A binder for this site on a gamma-glutamylcyclotransferase family protein from Pigmentiphaga had to deal with a mixed surface. Helices and loops placed aliphatic and aromatic side chains right beside carboxylates and arginines, and covering the greasy parts of such a surface risks stripping water from the charged ones.

Target sequence: MPHVFVYGTLRRGEINDLERMAHRLGLPAPEHLGPACVAGRLVDFGDWPGLIDQPGSALRVRGEVYAVDDALLAAMDQVEEYDPDGDSLFVRREIDLQVAGRVLRCHYYPIEPRLMGTAAPIDHDDWIAYRQARAAARVRVSGTRP

Starting antibody Fv: VH: QVQLQESGPGLVKPSETLSLTCTVSGFNIGLAFWHWVRQAPGKGLEWLGVIFHDGSTYYNTPFTSRLTISVDTSKNQFSLKLSSVTAADTAVYYCAREAFHYFSHWGQGTLVTVSS VL: EIVLTQSPDFQSVTPKEKVTITCRASQSIGSNLHWYQQKPDQSPKLLIKHKSFLQSGIPSRFSGSGSGTDFTLTINSLEAEDAATYYCQQAKNGRYTFGQGTKLEIK

Here is the predicted structure of the unmutated complex.
Amino acid sequence: MPHVFVYGTLRRGEINDLERMAHRLGLPAPEHLGPACVAGRLVDFGDWPGLIDQPGSALRVRGEVYAVDDALLAAMDQVEEYDPDGDSLFVRREIDLQVAGRVLRCHYYPIEPRLMGTAAPIDHDDWIAYRQARAAARVRVSGTRP
Amino acid sequence: QVQLQESGPGLVKPSETLSLTCTVSGFNIGLAFWHWVRQAPGKGLEWLGVIFHDGSTYYNTPFTSRLTISVDTSKNQFSLKLSSVTAADTAVYYCAREAFHYFSHWGQGTLVTVSS
Amino acid sequence: EIVLTQSPDFQSVTPKEKVTITCRASQSIGSNLHWYQQKPDQSPKLLIKHKSFLQSGIPSRFSGSGSGTDFTLTINSLEAEDAATYYCQQAKNGRYTFGQGTKLEIK
């Protein structure tokens, strides 16, 4: 059963919440395994983050690990618009992560390297906390969001 | 291969409701955000609105009182209703799939004429 | 509301020349700027996403650049088939807007 690390819109409570996605698709619910981190940093594209992995860096990106079936992993590829033979904004890679006291090999979706430097860095290790703080600071605006 | 196809009446009388359906094939409608965009003859592109996979909708300001976008996940379709039409609503109507704020796929477009 | 202003509105062009089309946003939009080609009686086709990412299947003579408020679409060696209207588009803060279009015709 594949393991996935999610750091942005696929996280619990976010717009592309993986548990809700599985339910909409009539697929088995993913199993939430716990928090994890990737060495790297976040960038802000407005409505979604990007992860720039930086092995050896002291910087961390916080996220969550799920166990998912192959059909849900394929759906995640579609949501991320990952094209293994083409030019996609996000790419699926693998990384070993500490989750609940053990090491798991996880799929994750860092940004394509050409996007480095095209979006504002986030001075935060957690997309959800950053988004919530940003939303609390905004002037209330009538009804429009993606 | 993802394909979008608009369907509906090509002629609508003034003050009536324009109604269109977009049929999506090769992609599950629950995985993306779905838009309507129109183009009056000889004019540019005008965004109308979006429906998200959770059923939430956002409409361009001029259309907030007249526009309804809905989704039928069982048929893999989404639809447009525009009430109280006038000749100014004559246009080619496109449905489109959003990915990361860009429109990755478009329907072929359907002309709707508002005329007595 | 973010207004996108394209320049020029219309340009008569010669094959094999380099063609540049600009798009200026009324506010900074980072890299959230996308380009479409529309040929007569056809739907728009995505060319470039997020400023500079070429869509799959689009010829490499197309490229994009810019940042913030000023963006450029470049066709490095124009082909006759590139005669079309070109649109830029952005989606900051859930508001989707298009530029007014740039029509290219072959001399």

All structures and binding outcomes here were predicted, and none was measured. Numbering is sequential along each chain, and antibody residues are marked heavy or light. Each round was built on the best design so far, called the reference, and compared with it.

In the starting model, heavy CDR1 lay against the target's helices, heavy CDR3 met target Trp48 and Glu81, and light CDR2 covered the loop around target Leu89.

Round 1 changed light lysine 51 to arginine, and the antibody was predicted to bind about as before. This CDR2 lysine had only grazed target Thr118, and arginine grazed both that residue and target Arg114. Exchanging positive side chains at the rim apparently mattered little, so the reference stayed.

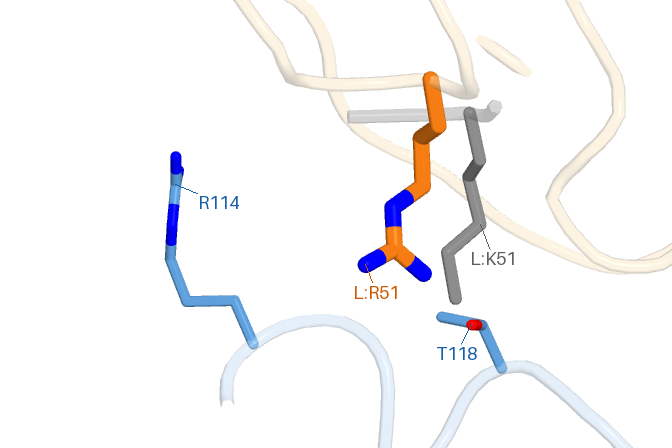
Light lysine 51 (gray) to arginine (orange), with target Arg114 and Thr118 in blue. Only one of the repeated predictions is pictured each time, with dashes for its possible hydrogen bonds; a bond that most other predictions lack is treated as absent in the text.

Next to the reference, the round 2 variant, heavy histidine 53 to asparagine, was predicted to bind far worse. The CDR2 histidine had rested against target Ile15 and Arg24 and hydrogen-bonded to target Asn16. Asparagine can also form hydrogen bonds, so the ring's reach and flat surface may have been what was missed. The variant could not be placed reliably on the target, which left that idea unchecked.

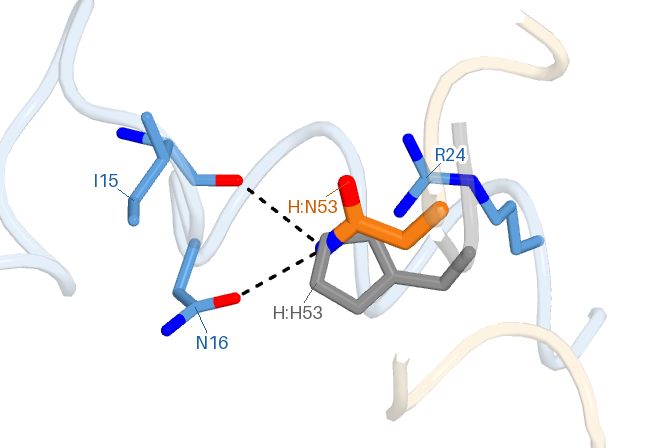
Heavy histidine 53 to asparagine, with target Ile15, Asn16 and Arg24.

Round 3 set light tyrosine 96 to tryptophan against the reference, and the predicted advantage went to the variant. Neither residue at this CDR3 position kept steady contact with the target, so the contacts did not explain the gain. A larger ring might have supported neighboring antibody loops. The mutation was carried forward.

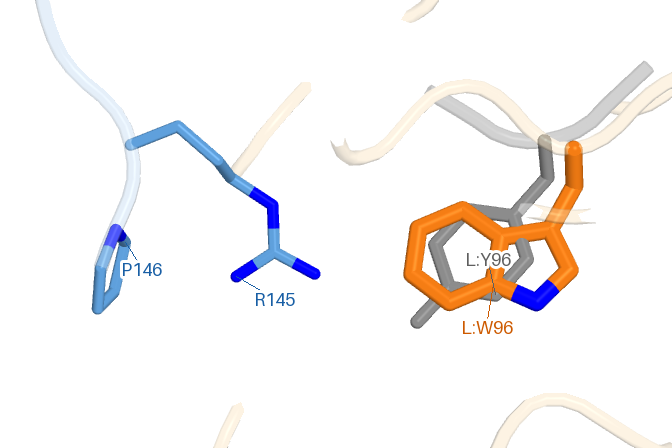
Light tyrosine 96 to tryptophan, with target Arg145 and Pro146.

Round 4 changed heavy phenylalanine 100 to tryptophan, and modelled binding weakened. The CDR3 phenylalanine had nestled among target Trp48, Glu80, Glu81, Leu89 and Phe90. Tryptophan kept those neighbors and added a hydrogen bond to the backbone of target Val79, while light Ser31 gained one to the backbone of target Thr118. However, heavy Ala99 came away from target Glu81, and heavy Tyr58 from target Arg145. The bulkier ring probably shifted the surrounding fit at a cost the new bonds did not repay.

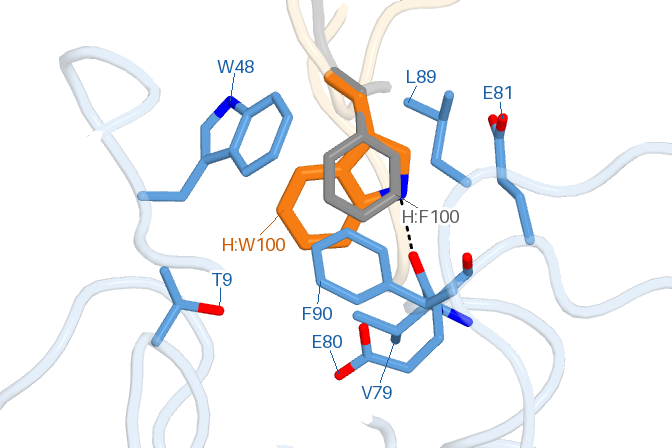
Heavy phenylalanine 100 to tryptophan, with target Trp48, Val79, Glu80, Glu81, Leu89 and Phe90.

Compared with the reference, heavy phenylalanine 100 to histidine in round 5 was expected to bind far worse. No dependable bound arrangement emerged, so its contacts were unknown. A smaller, more polar ring was plausibly a poor partner for target Trp48, Leu89 and Phe90.

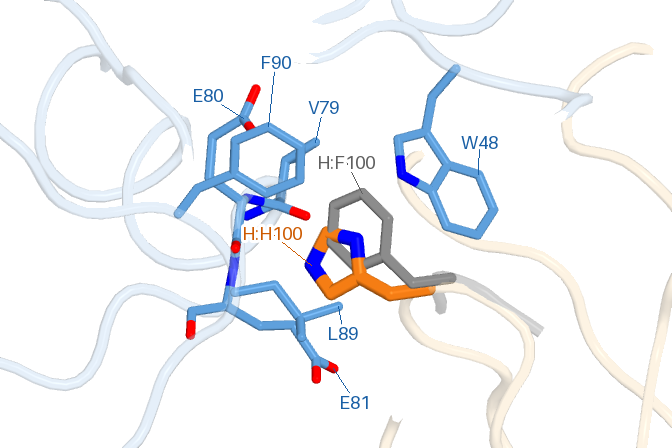
Heavy phenylalanine 100 to histidine, overlaid on the earlier design's pose, with target Trp48, Glu81, Leu89 and Phe90.

In round 6, heavy glycine 30 to glutamate faced the reference, which held a large predicted advantage. The CDR1 glycine had hydrogen-bonded through its backbone to target Arg24. Glutamate merely leaned on that arginine, with neither the backbone bond nor a salt bridge, and heavy Tyr58 lost contact with target Arg145. Glycine allows backbone shapes that other residues resist, and the loop may have needed one.

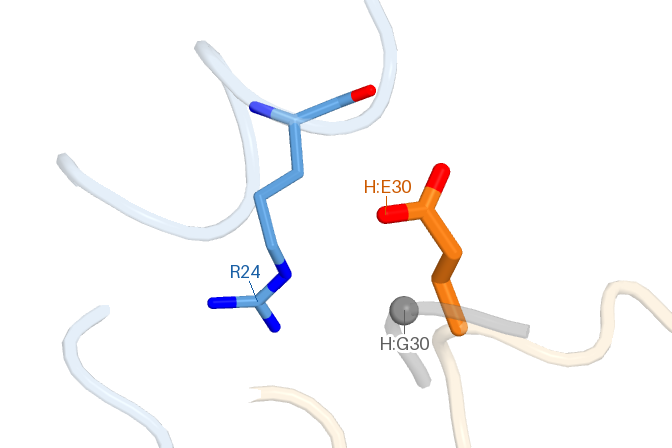
Heavy glycine 30 to glutamate, with target Arg24.

Round 7 changed heavy phenylalanine 52 to tyrosine, and the antibody was now predicted to bind more readily. The CDR2 phenylalanine had only brushed target Arg145, whereas tyrosine lay against it and formed a hydrogen bond. The added hydroxyl offered a polar partner while preserving the ring, which may have helped. This variant became the reference.

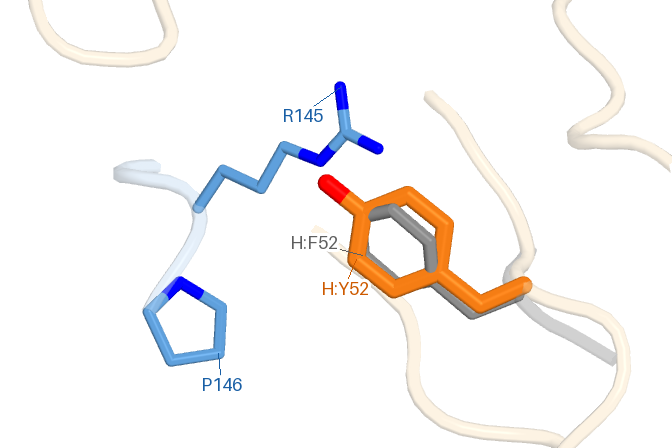
Heavy phenylalanine 52 to tyrosine, with target Arg145 and Pro146.

Beside that reference, light arginine 95 to asparagine in round 8 was computed to bind about equally well. Neither side chain at this CDR3 position engaged the target steadily, and the mutation was not kept. Heavy Tyr52 lost its hydrogen bond to target Arg145 without evident penalty, which cast doubt on that bond as the whole explanation for round 7.

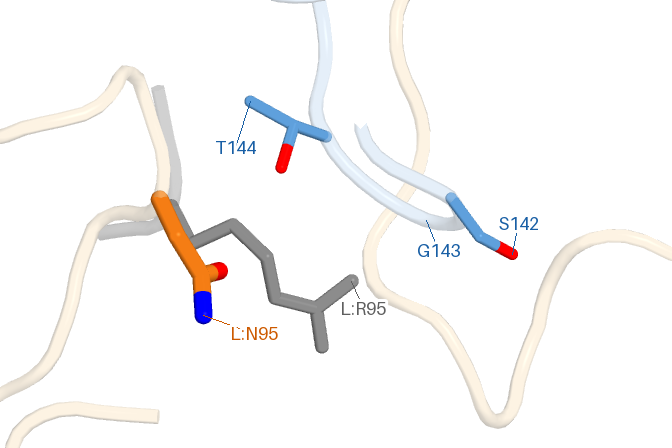
Light arginine 95 to asparagine, with target Ser142, Gly143 and Thr144.

Round 9 combined heavy phenylalanine 33 to tryptophan with light glycine 94 to valine, and the prediction favored the reference by a wide margin. Heavy Phe33 in CDR1 had sat against target Ile15, while light Gly94 in CDR3 had skimmed target Arg145. Both mutations added bulk, so crowding was possible, but the modelled complex was too uncertain to read and neither could be blamed alone.

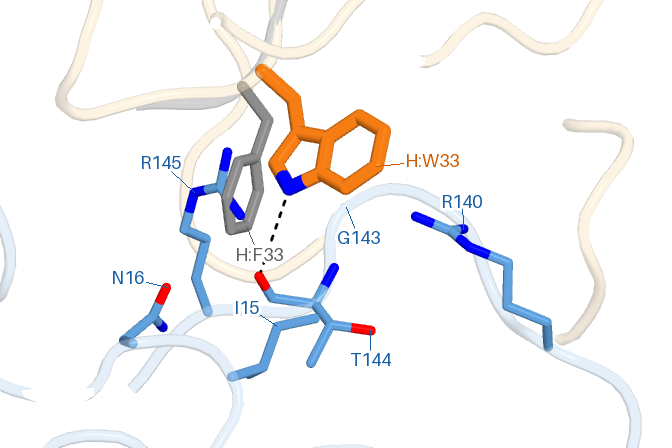
Heavy phenylalanine 33 to tryptophan, with target Ile15, Asn16 and Arg145.

Round 10 changed heavy phenylalanine 33 to tyrosine, and predicted binding stayed about level. Contact with target Ile15 gave way to a hydrogen bond with target Asn16, and heavy Tyr52 lost its bond to target Arg145. The gains and losses seemed to balance, and phenylalanine was retained.

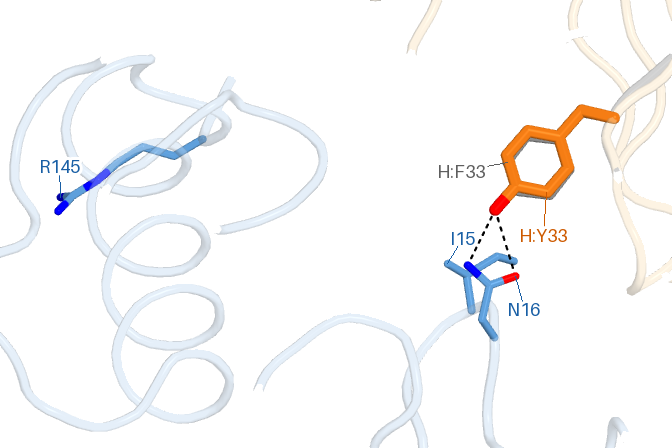
Heavy phenylalanine 33 to tyrosine, with target Ile15, Asn16 and Arg145.

Relative to the reference, light leucine 54 to isoleucine in round 11 was modelled as binding about as well. Both versions of this CDR2 residue hydrogen-bonded to target Asp87 through the antibody backbone, which probably made the side chain's branching unimportant. Leucine stayed.

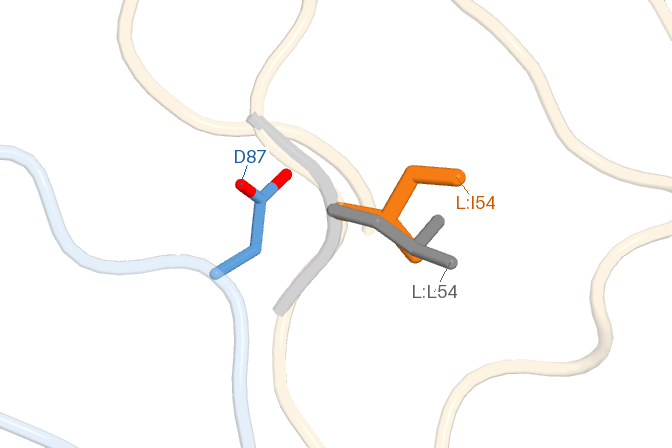
Light leucine 54 to isoleucine, with target Asp87.

Round 12 paired heavy serine 104 to alanine with light glycine 94 to arginine, and the predicted advantage lay with the variant. In heavy CDR3, alanine just grazed target Glu81, as serine had. Light position 94 traded a faint contact with target Arg145 for one with target Asp47, while target Arg145 lost its hydrogen bond to heavy Tyr52 and its contact with heavy Tyr58. Positive charge near the aspartate may have helped, but no salt bridge appeared and neither mutation was tested alone. Both were carried forward.

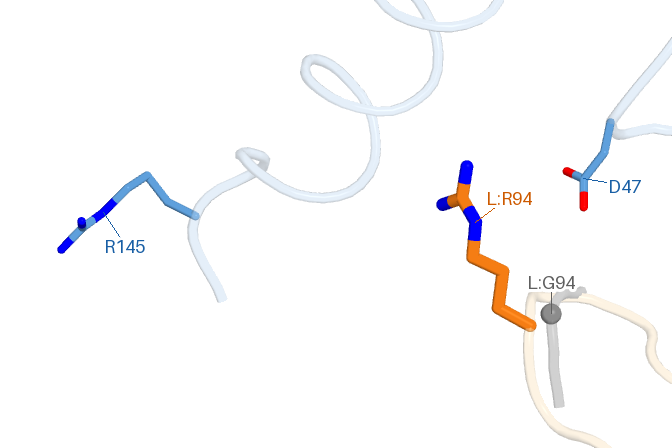
Light glycine 94 to arginine, with target Asp47 and Arg145.

Round 13 changed heavy leucine 31 to glutamine and light arginine 94 to lysine, and the antibody was expected to bind far less readily. The CDR1 leucine had fitted among target Met21, Leu25, Ala75, Gln78 and Val79, whereas the arginine had hardly reached target Asp47. Putting a polar amide into that mostly greasy patch was the likelier problem, although the mutations came together and gave no trustworthy pose.

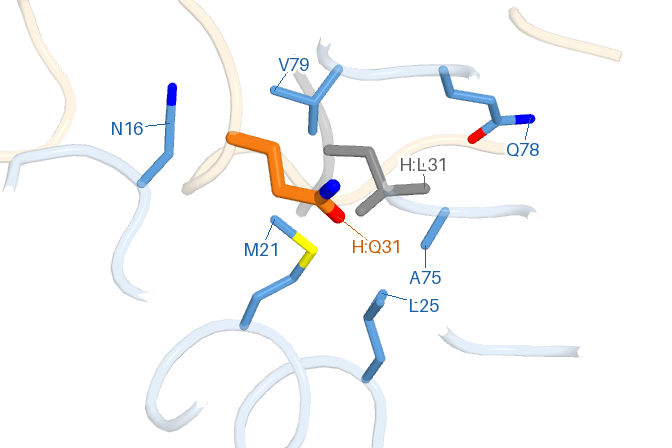
Heavy leucine 31 to glutamine, with target Met21, Leu25, Ala75, Gln78 and Val79.

Next to the reference, heavy histidine 101 to isoleucine in round 14 was predicted to bind much worse. Isoleucine still lay against target Asp47 and Trp48, but could not replace the CDR3 histidine's hydrogen bond to the aspartate. Heavy Tyr102 also lost its bond to target Glu81, though light Ser31 gained one to the backbone of target Thr118. Covering acidic residues while removing their polar partners was a plausible cause.

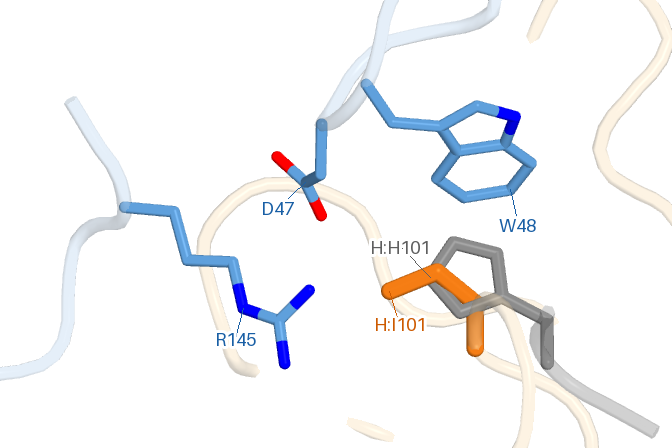
Heavy histidine 101 to isoleucine, with target Asp47, Trp48 and Arg145.

Round 15 matched light serine 31 to threonine against the reference, and the computed result was roughly a tie. The extra methyl group in CDR1 turned a glancing contact with target Thr118 into a firmer one. That edge contact apparently offered little, and serine was kept.

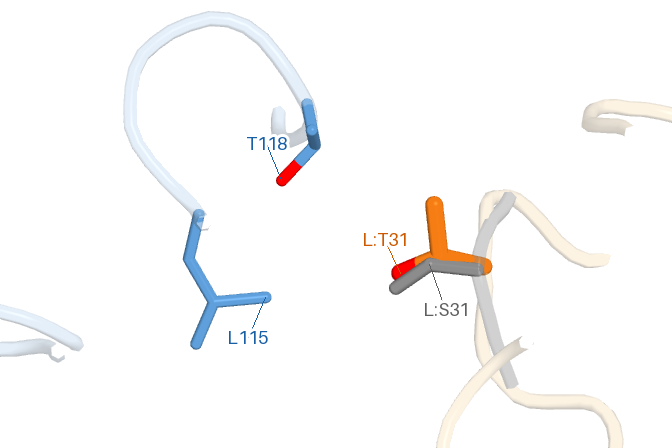
Light serine 31 to threonine, with target Leu115 and Thr118.

Round 16 repeated heavy phenylalanine 100 to histidine on the updated reference, and predicted binding fell, though less steeply than in round 5. This time the contacts could be read: histidine stayed against target Trp48, Glu80, Leu89 and Phe90 but lost target Glu81. Together with the tryptophan result, this suggested a pocket sensitive to both ring size and polarity.

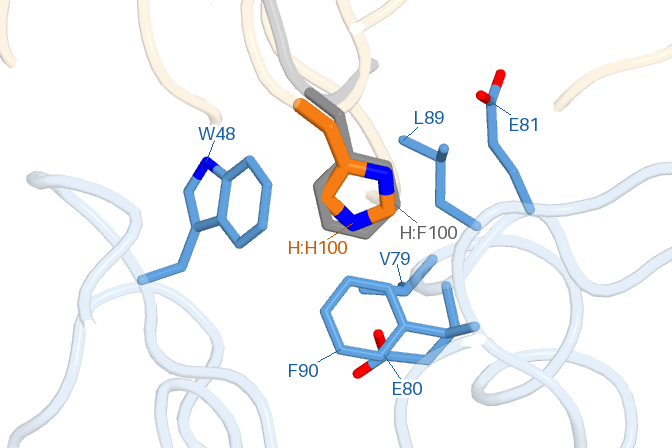
Heavy phenylalanine 100 to histidine, with target Trp48, Glu80, Glu81, Leu89 and Phe90.

Against the reference, heavy arginine 97 to lysine in round 17 was expected to bind about equally well. Lysine preserved the CDR3 salt bridge to target Glu81, suggesting that either positive group could serve. Heavy Tyr102 gained contact with target Leu89, and light Ser31 a hydrogen bond to the backbone of target Thr118, without clear benefit. The reference stood.

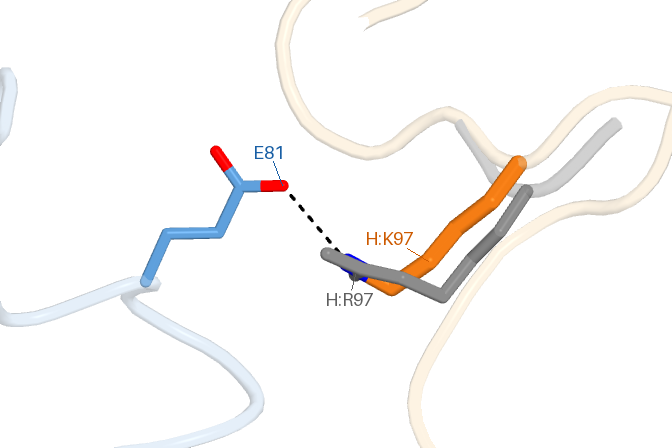
Heavy arginine 97 to lysine, with target Glu81.

The best design overall came from round 12. It carried heavy phenylalanine 52 to tyrosine, heavy serine 104 to alanine, light glycine 94 to arginine and light tyrosine 96 to tryptophan. It was predicted to bind far better than the start, with a confidently modelled interface in which heavy Tyr52 rested on target Ile15.

Final sequence: VH: QVQLQESGPGLVKPSETLSLTCTVSGFNIGLAFWHWVRQAPGKGLEWLGVIYHDGSTYYNTPFTSRLTISVDTSKNQFSLKLSSVTAADTAVYYCAREAFHYFAHWGQGTLVTVSS VL: EIVLTQSPDFQSVTPKEKVTITCRASQSIGSNLHWYQQKPDQSPKLLIKHKSFLQSGIPSRFSGSGSGTDFTLTINSLEAEDAATYYCQQAKNRRWTFGQGTKLEIK

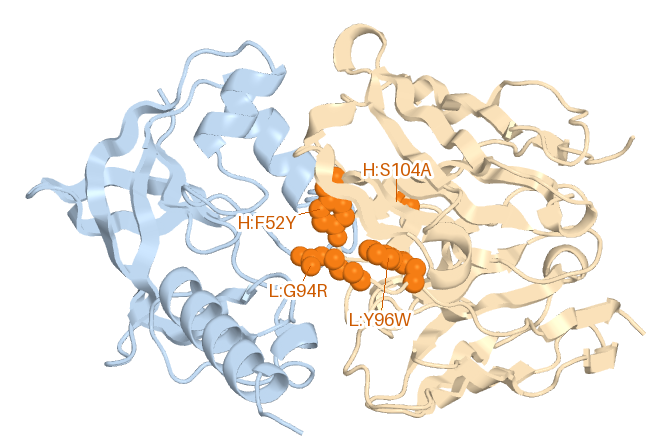
The whole final complex, with the target pale blue, the antibody pale orange and the side chains that differ from the start as orange spheres.

For this target, the predictions favored keeping the central heavy chain contacts and making changes around them. Heavy Phe100 suited the pocket by target Trp48, Leu89 and Phe90 better than either other ring tried. Heavy Leu31 covered the greasy helical patch, though its only replacement came in a paired mutation. The target's polar groups were best met by heavy His101 at Asp47, heavy His53 at Asn16 and Arg24, the heavy Gly30 backbone at Arg24, and either arginine or lysine at heavy 97 opposite Glu81. Light His50 and Phe53 supplied rings around target Leu89 but were never varied.

At the margins, the models preferred heavy Tyr52, light Trp96, and heavy Ala104 together with light Arg94, and were indifferent to conservative swaps at light 31, 51 and 54. They argued against putting glutamate in place of heavy Gly30, resizing heavy Phe100, or giving up the combined ring and hydrogen bonding of heavy His53 and His101. An extra contact or hydrogen bond alone was not a reliable sign of better predicted binding.